Client: The target is a peptidase inhibitor of family I36 from Streptomycetaceae, with this sequence: MRYRTVASYAPAAAALLVLAMPTGTAQAATGTFFYHEQPGDLERSLTNPADNTCFNLGNGGGRISNQTNRVANVYFQSNCSGGIFGFFNPGDNGTLPEYHSVRFTEFPP

The starting binder is this nanobody: QVQLVESGGGLVQAGGSLRLSCAASGFTSRIIVMAWFRRAPGKEREFVAAIQVIDGEAFYTDSVKGRFTISRDHAKNTVSLQMNSLRPEDTAVYYCAAIGKDSRRREYDVYWGQGTRVTVSA

Predicted starting complex, target first:
Amino acid sequence: MRYRTVASYAPAAAALLVLAMPTGTAQAATGTFFYHEQPGDLERSLTNPADNTCFNLGNGGGRISNQTNRVANVYFQSNCSGGIFGFFNPGDNGTLPEYHSVRFTEFPP
Amino acid sequence: QVQLVESGGGLVQAGGSLRLSCAASGFTSRIIVMAWFRRAPGKEREFVAAIQVIDGEAFYTDSVKGRFTISRDHAKNTVSLQMNSLRPEDTAVYYCAAIGKDSRRREYDVYWGQGTRVTVSA
Repeated sequence: MRYRTVASYAPAAAALLVLAMPTGTAQAATGTFFYHEQPGDLERSLTNPADNTCFNLGNGGGRISNQTNRVANVYFQSNCSGGIFGFFNPGDNGTLPEYHSVRFTEFPP
Repeated sequence: QVQLVESGGGLVQAGGSLRLSCAASGFTSRIIVMAWFRRAPGKEREFVAAIQVIDGEAFYTDSVKGRFTISRDHAKNTVSLQMNSLRPEDTAVYYCAAIGKDSRRREYDVYWGQGTRVTVSA
């Protein structure tokens, strides 16, 4: 932050930046993760979910379809706790009785 | 034919202990998790404890932490639930469950035992 190429060039001031180091190191899955909430068997989805980020699924229960290019690690409890019921590779499906969160990773745990 | 057979249920007084066992057989898919669920009278089935096959990591619902211990015998393909300091609210039918993955079908399956009754009297 020591270069003050300021004043004379307004856009450059914005260019501040620029070189802005990426906080965009976060990667995301491509595709859609489908799940269901109970009661009512309500289909829900997460599209292009961020990698290594915990997503809470509410009252999850019923069919899961992982149509992303990542492993979906499905947890019994919220906040990715309570153990993994299953890890769904890209293209995997299954019906689980109860689940509350998911995290997407490149490899299974 | 996949089978899960629970044993060890019974009647016990509060403060007592029981050990449940579940023998798994007939699996052609890879089992990845074994778990215990329970259903108390008039309630829905709820999670109790699980153990991951690959690393032996165990997880518990909050109401049983410190009292129940899930363990797996690698050589015998069994899972056990040691239940200590039992309370009347632990009264339920306890179900063993196994989660397996059939890679060919790209499908996860959940298998259930028939349950074993645990009654904890005051």

Consultant: The structures and binding changes are all computational predictions, not measurements.

Client: Numbering sequentially along each chain, the first trial changes F to Y at position 59 of the binder. Is that bad news for binding?

Consultant: No, it is predicted to be good news, and this variant becomes the current lead. Both rings at this CDR2 position rest against G82 and G83 in a target loop. Tyrosine adds a hydroxyl but no new partner, so the contacts don't explain the gain.

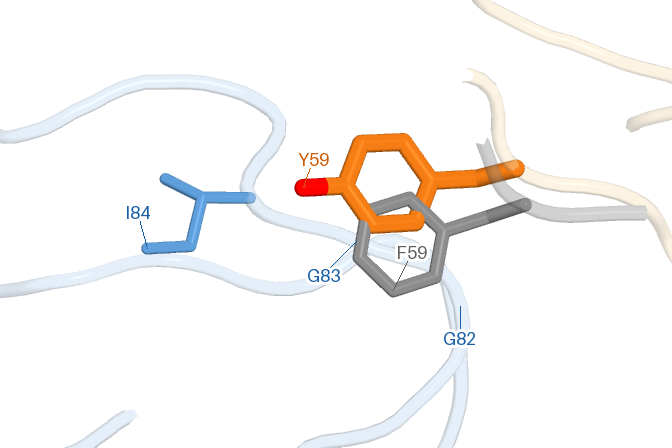
F to Y at position 59, with the old side chain in gray, the new one in orange, and target G82, G83 and I84 in blue. Only one of the repeated predictions is pictured each time, with dashes for its possible hydrogen bonds; the text follows the consensus of the predictions, so the two can differ.

Client: Does Y to W at position 108 favour binding or disfavour it?

Consultant: It favours predicted binding, so the current lead takes it on. Either residue in CDR3 lies against target G86, F87 and F88, hydrogen bonds to the F87 backbone, and pairs backbone to backbone with target N93. The partners are unchanged, but the larger indole may cover this glycine and aromatic surface more fully.

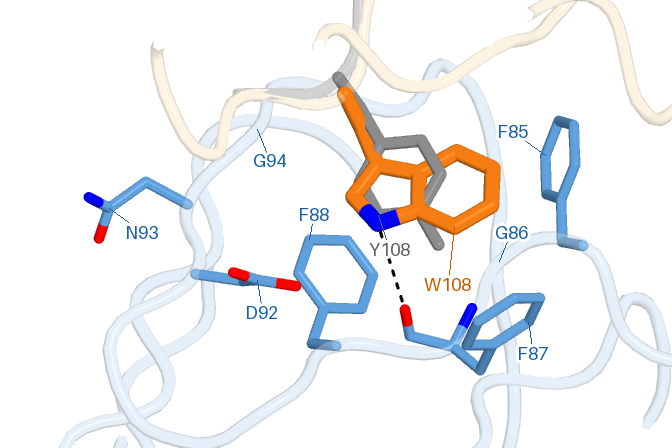
Y to W at position 108, beside target G86, F87, F88 and N93.

Client: The next trial combines I to F at position 32 with Y to L at position 59. Is binding stronger or weaker?

Consultant: Stronger, as modelled, and both substitutions enter the current lead. In CDR1, I32 has no steady contact, whereas F32 reaches target F87. Binder L59 keeps target G82, gives up G83 and picks up F76 and Q77.

Elsewhere, binder R106 gains a salt bridge to target D92, and binder I99 and E107 meet target P97 and G94, respectively. Binder F47 loses a backbone hydrogen bond to target E98, and binder V110 leaves target L96. This trial alone cannot divide the credit.

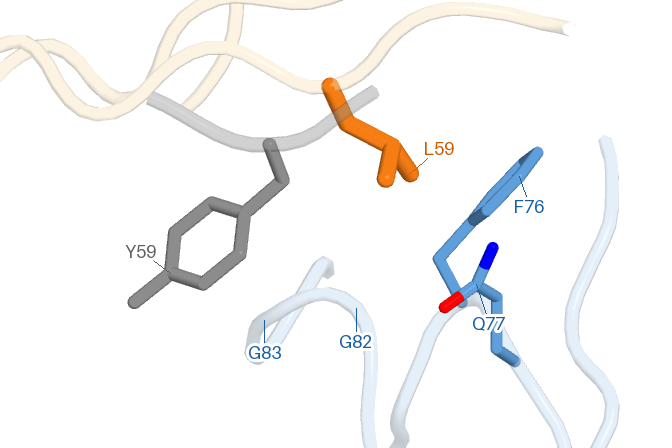
Y to L at position 59, beside target F76, Q77, G82 and G83.

Client: Is Q to M at position 52 worth pursuing?

Consultant: Not for binding, which is predicted to be about the same, so the current lead keeps Q52. This CDR2 glutamine hydrogen bonds to the backbone of target I84, while methionine instead leans on target G83 and F85. The new packing may roughly repay the lost bond.

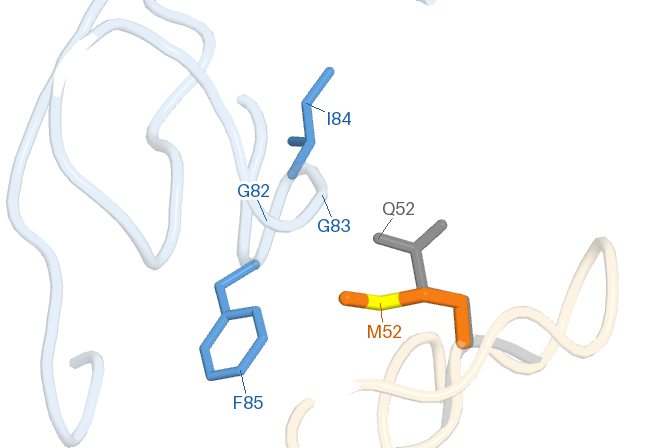
Q to M at position 52, near target G83, I84 and F85.

Client: Assume F to I at position 32 is introduced. Is binding predicted to drop?

Consultant: Yes, it is predicted to drop, and F32 stays. Phenylalanine sits against target F87, but isoleucine only grazes target I84, F85 and G86. This reversal isolates position 32 and suggests that the ring's reach to target F87 matters.

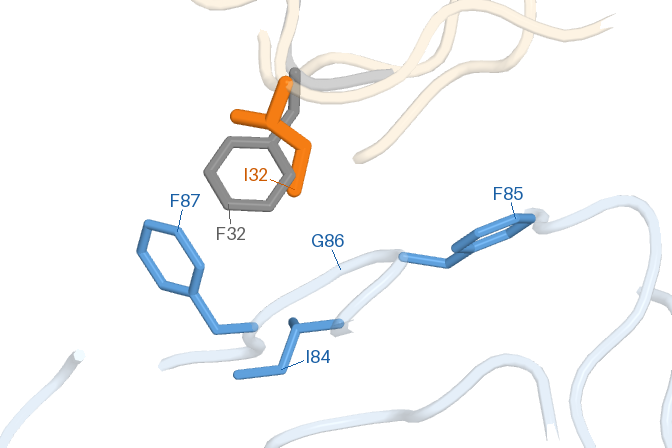
F to I at position 32, with target I84, F85, G86 and F87.

Client: Is V to Q at position 33, together with W to T at position 108, bad news for binding?

Consultant: Yes, predicted binding is far worse, and neither is kept. Binder V33 rests on target F85, whereas glutamine hydrogen bonds to the target's I84 backbone. Binder T108 retains backbone pairing with target N93 and T95 and contact with F88, but loses the packing on G86 and F87 and the bond to the F87 backbone.

Binder K101 gains contact with target F87, while binder A50, Q52 and L59 lose their links to target F85, I84 and Q77, respectively. Removing the indole is a plausible cause, but either substitution could contribute.

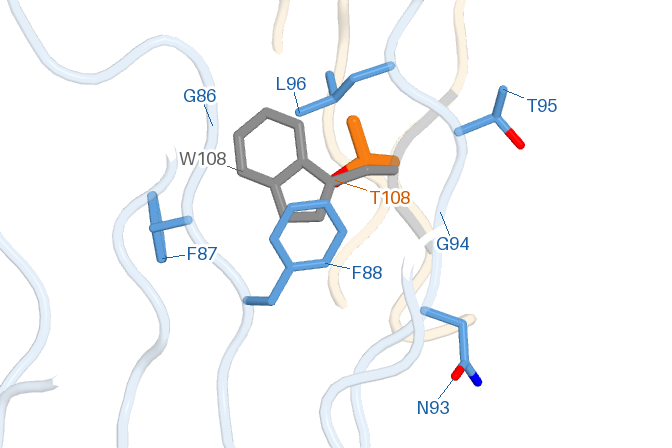
W to T at position 108, among target G86, F87, F88, N93 and T95.

Client: Does L to F at position 59 favour binding or disfavour it?

Consultant: Neither, it seems from the prediction, so L59 remains. Leucine touches target F76, Q77 and G82, while phenylalanine covers G82 and G83. Meanwhile, binder F32 gains target F85 and G86, and binder F47 also gains target F85. These two arrangements may be of similar worth.

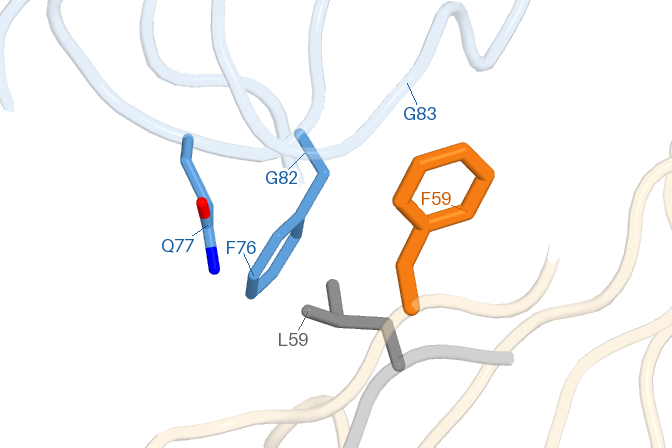
L to F at position 59, beside target F76, Q77, G82 and G83.

Client: What does R to A at position 105 do to affinity?

Consultant: It leaves computed affinity about where it is, and the current lead stands. Neither residue at this CDR3 position holds a steady contact with the target, which probably explains why the long, charged side chain is dispensable.

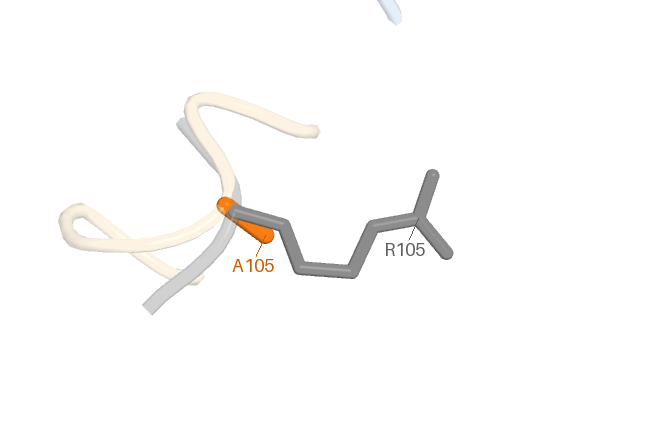
R to A at position 105, with no target residue close enough to be drawn.

Client: With W to R at position 108, is binding stronger or weaker?

Consultant: Far weaker in the prediction, so W108 stays. Tryptophan lies across target G86, F87 and F88 while its backbone pairs with target N93 and T95. Arginine cannot be placed reliably, so its contacts are uncertain. A flexible, charged side chain is presumably a poor match for this largely nonpolar patch.

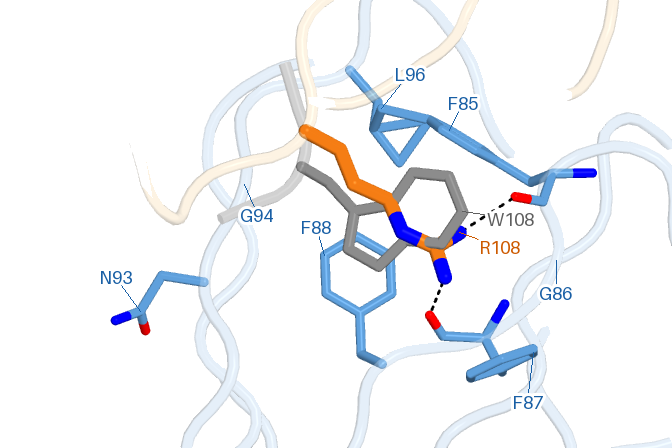
W to R at position 108, with target G86, F87, F88 and N93.

Client: Is S to Y at position 103 worth pursuing?

Consultant: Yes, it is expected to bind better, and it joins the current lead. Serine at this CDR3 position has no lasting contact with the target, and tyrosine only brushes target F87. So light a touch doesn't clearly account for the improvement.

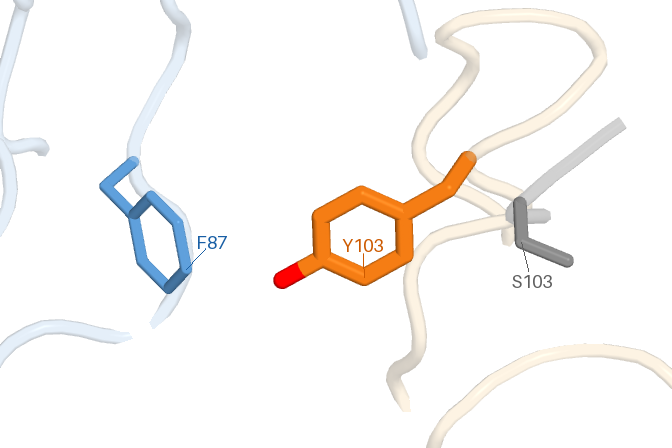
S to Y at position 103, near target F87.

Client: Suppose A to V at position 50 comes with E to N at position 107. Is binding predicted to drop?

Consultant: Yes, it is predicted to drop steeply, and neither is carried forward. In CDR2, alanine and valine both contact target F85. In CDR3, E107 forms a salt bridge with target R63 and lies against N93 and G94, whereas neutral asparagine hydrogen bonds to the G94 backbone. Binder K101 also gains a bond to the target's F87 backbone. The lost charge pair is a likely cost, though valine's extra bulk cannot be ruled out.

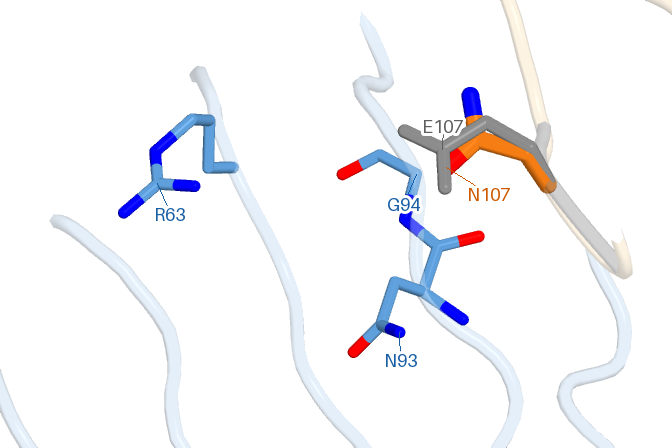
E to N at position 107, beside target R63, N93 and G94.

Client: Is R to L at position 106 bad news for binding?

Consultant: Yes, modelled binding is worse, so the current lead keeps R106. This CDR3 arginine forms a salt bridge with target D92, hydrogen bonds to the P90 backbone, rests on G91 and pairs its backbone with N93. Leucine merely skims target D92 and N93, probably because it lacks arginine's reach, charge and side-chain hydrogen bond donors.

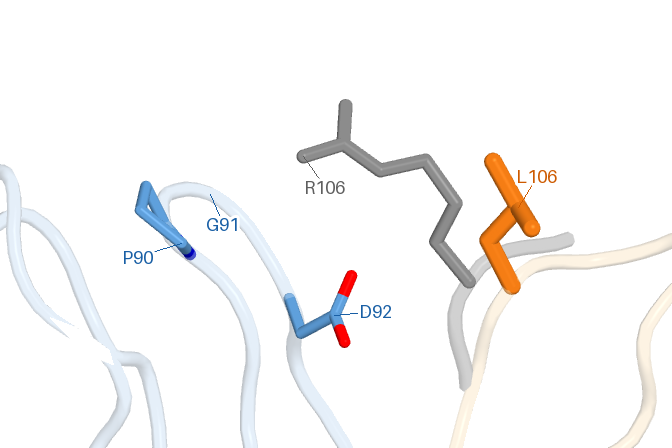
R to L at position 106, beside target P90, G91 and D92.

Client: Does K to R at position 101 favour binding or disfavour it?

Consultant: It disfavours predicted binding, and K101 remains in CDR3. Both residues form a salt bridge with target D92, so the contacts leave the loss unexplained. Preserving the charge is apparently not enough.

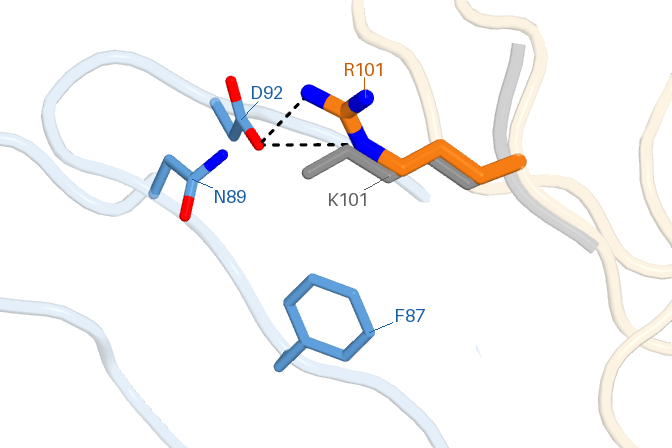
K to R at position 101, near target F87, N89 and D92.

Client: What does R to Y at position 106 do to affinity?

Consultant: It reduces predicted affinity, and the current lead is unchanged. Tyrosine makes only glancing contact with target D92 and N93. Its size and hydroxyl seem unable to replace arginine's salt bridge to target D92 and bond to the P90 backbone.

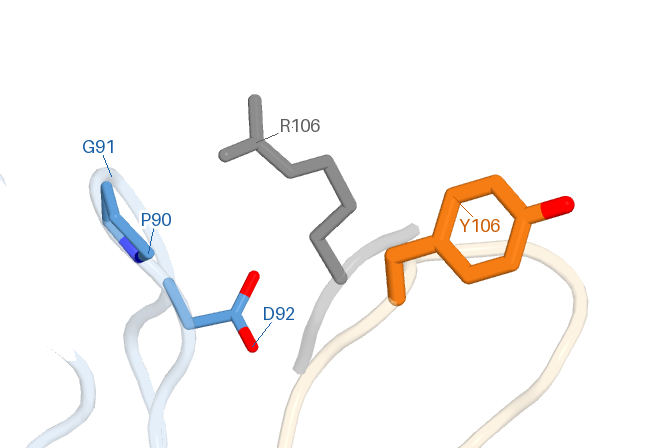
R to Y at position 106, with target P90, G91 and D92.

Client: And with R to T at position 106, stronger or weaker?

Consultant: Weaker, as computed, so R106 stays. Threonine scarcely reaches target D92 and N93, and arginine's links to target P90 and G91 disappear along with the salt bridge. A small polar group appears to be no substitute either.

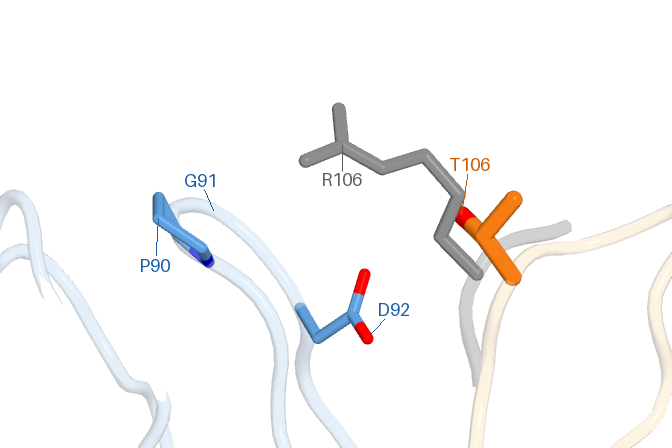
R to T at position 106, near target P90, G91 and D92.

Client: Is V to T at position 110 worth pursuing?

Consultant: Not for binding, which is predicted to stay about level, so the current lead keeps V110. This CDR3 valine sits against target T95 and P97. Threonine, similar in shape, retains P97 and hydrogen bonds to the T95 backbone, apparently an even exchange.

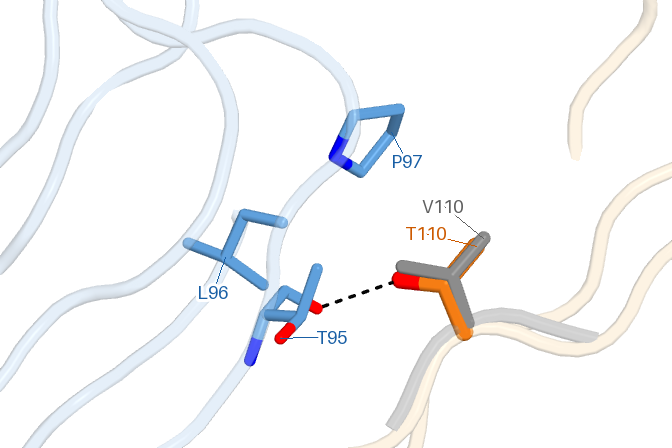
V to T at position 110, beside target T95, L96 and P97.

Client: Assume R to I at position 106 is introduced. Is binding predicted to drop?

Consultant: Yes, a large drop is predicted, and R106 is retained. Isoleucine replaces arginine's network across target P90 to N93 with faint contact at D92 and N93, and neighbouring binder E107 loses target G94. Branching near the backbone might disturb the loop, but threonine branches there too and costs less, so that is at best a partial explanation.

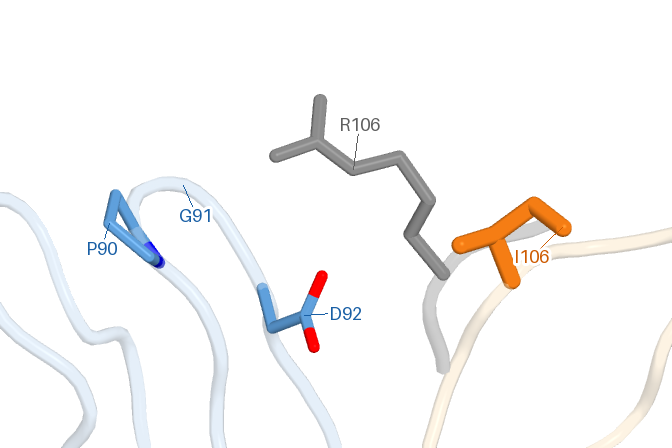
R to I at position 106, beside target P90, G91 and D92.

Client: Which design is best overall?

Consultant: The current lead, which is predicted to bind far better than the start and has a confidently modelled interface. It carries I to F at position 32, F to L at position 59, S to Y at position 103 and Y to W at position 108.

Its sequence is: QVQLVESGGGLVQAGGSLRLSCAASGFTSRIFVMAWFRRAPGKEREFVAAIQVIDGEALYTDSVKGRFTISRDHAKNTVSLQMNSLRPEDTAVYYCAAIGKDYRRREWDVYWGQGTRVTVSA

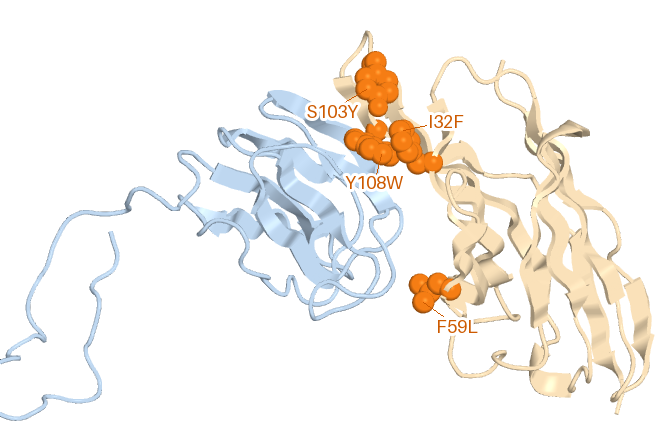
The whole final complex, with the target in pale blue, the binder in pale orange and the side chains that differ from the start as orange spheres.

Client: What does this target want from a binder?

Consultant: The predictions favour aromatic rings against the target strand around F87: tryptophan at binder position 108, whose backbone also pairs with target N93 and T95, and phenylalanine at 32. Tyrosine at 103 helps for less clear reasons. Around that core they favour matched charges, with binder K101 and R106 facing target D92 and, on the evidence of a paired substitution only, binder E107 facing target R63.

There is more freedom elsewhere in the binder. Position 59 accepts leucine or phenylalanine, and tyrosine beats phenylalanine in the starting background. Methionine at 52, alanine at 105 and threonine at 110 each leave predicted binding about level.

The predictions argue against isoleucine at 32, arginine at 101 or 108, and every uncharged replacement tried at 106, especially isoleucine. They also strongly disfavour glutamine at 33 with threonine at 108, and valine at 50 with asparagine at 107.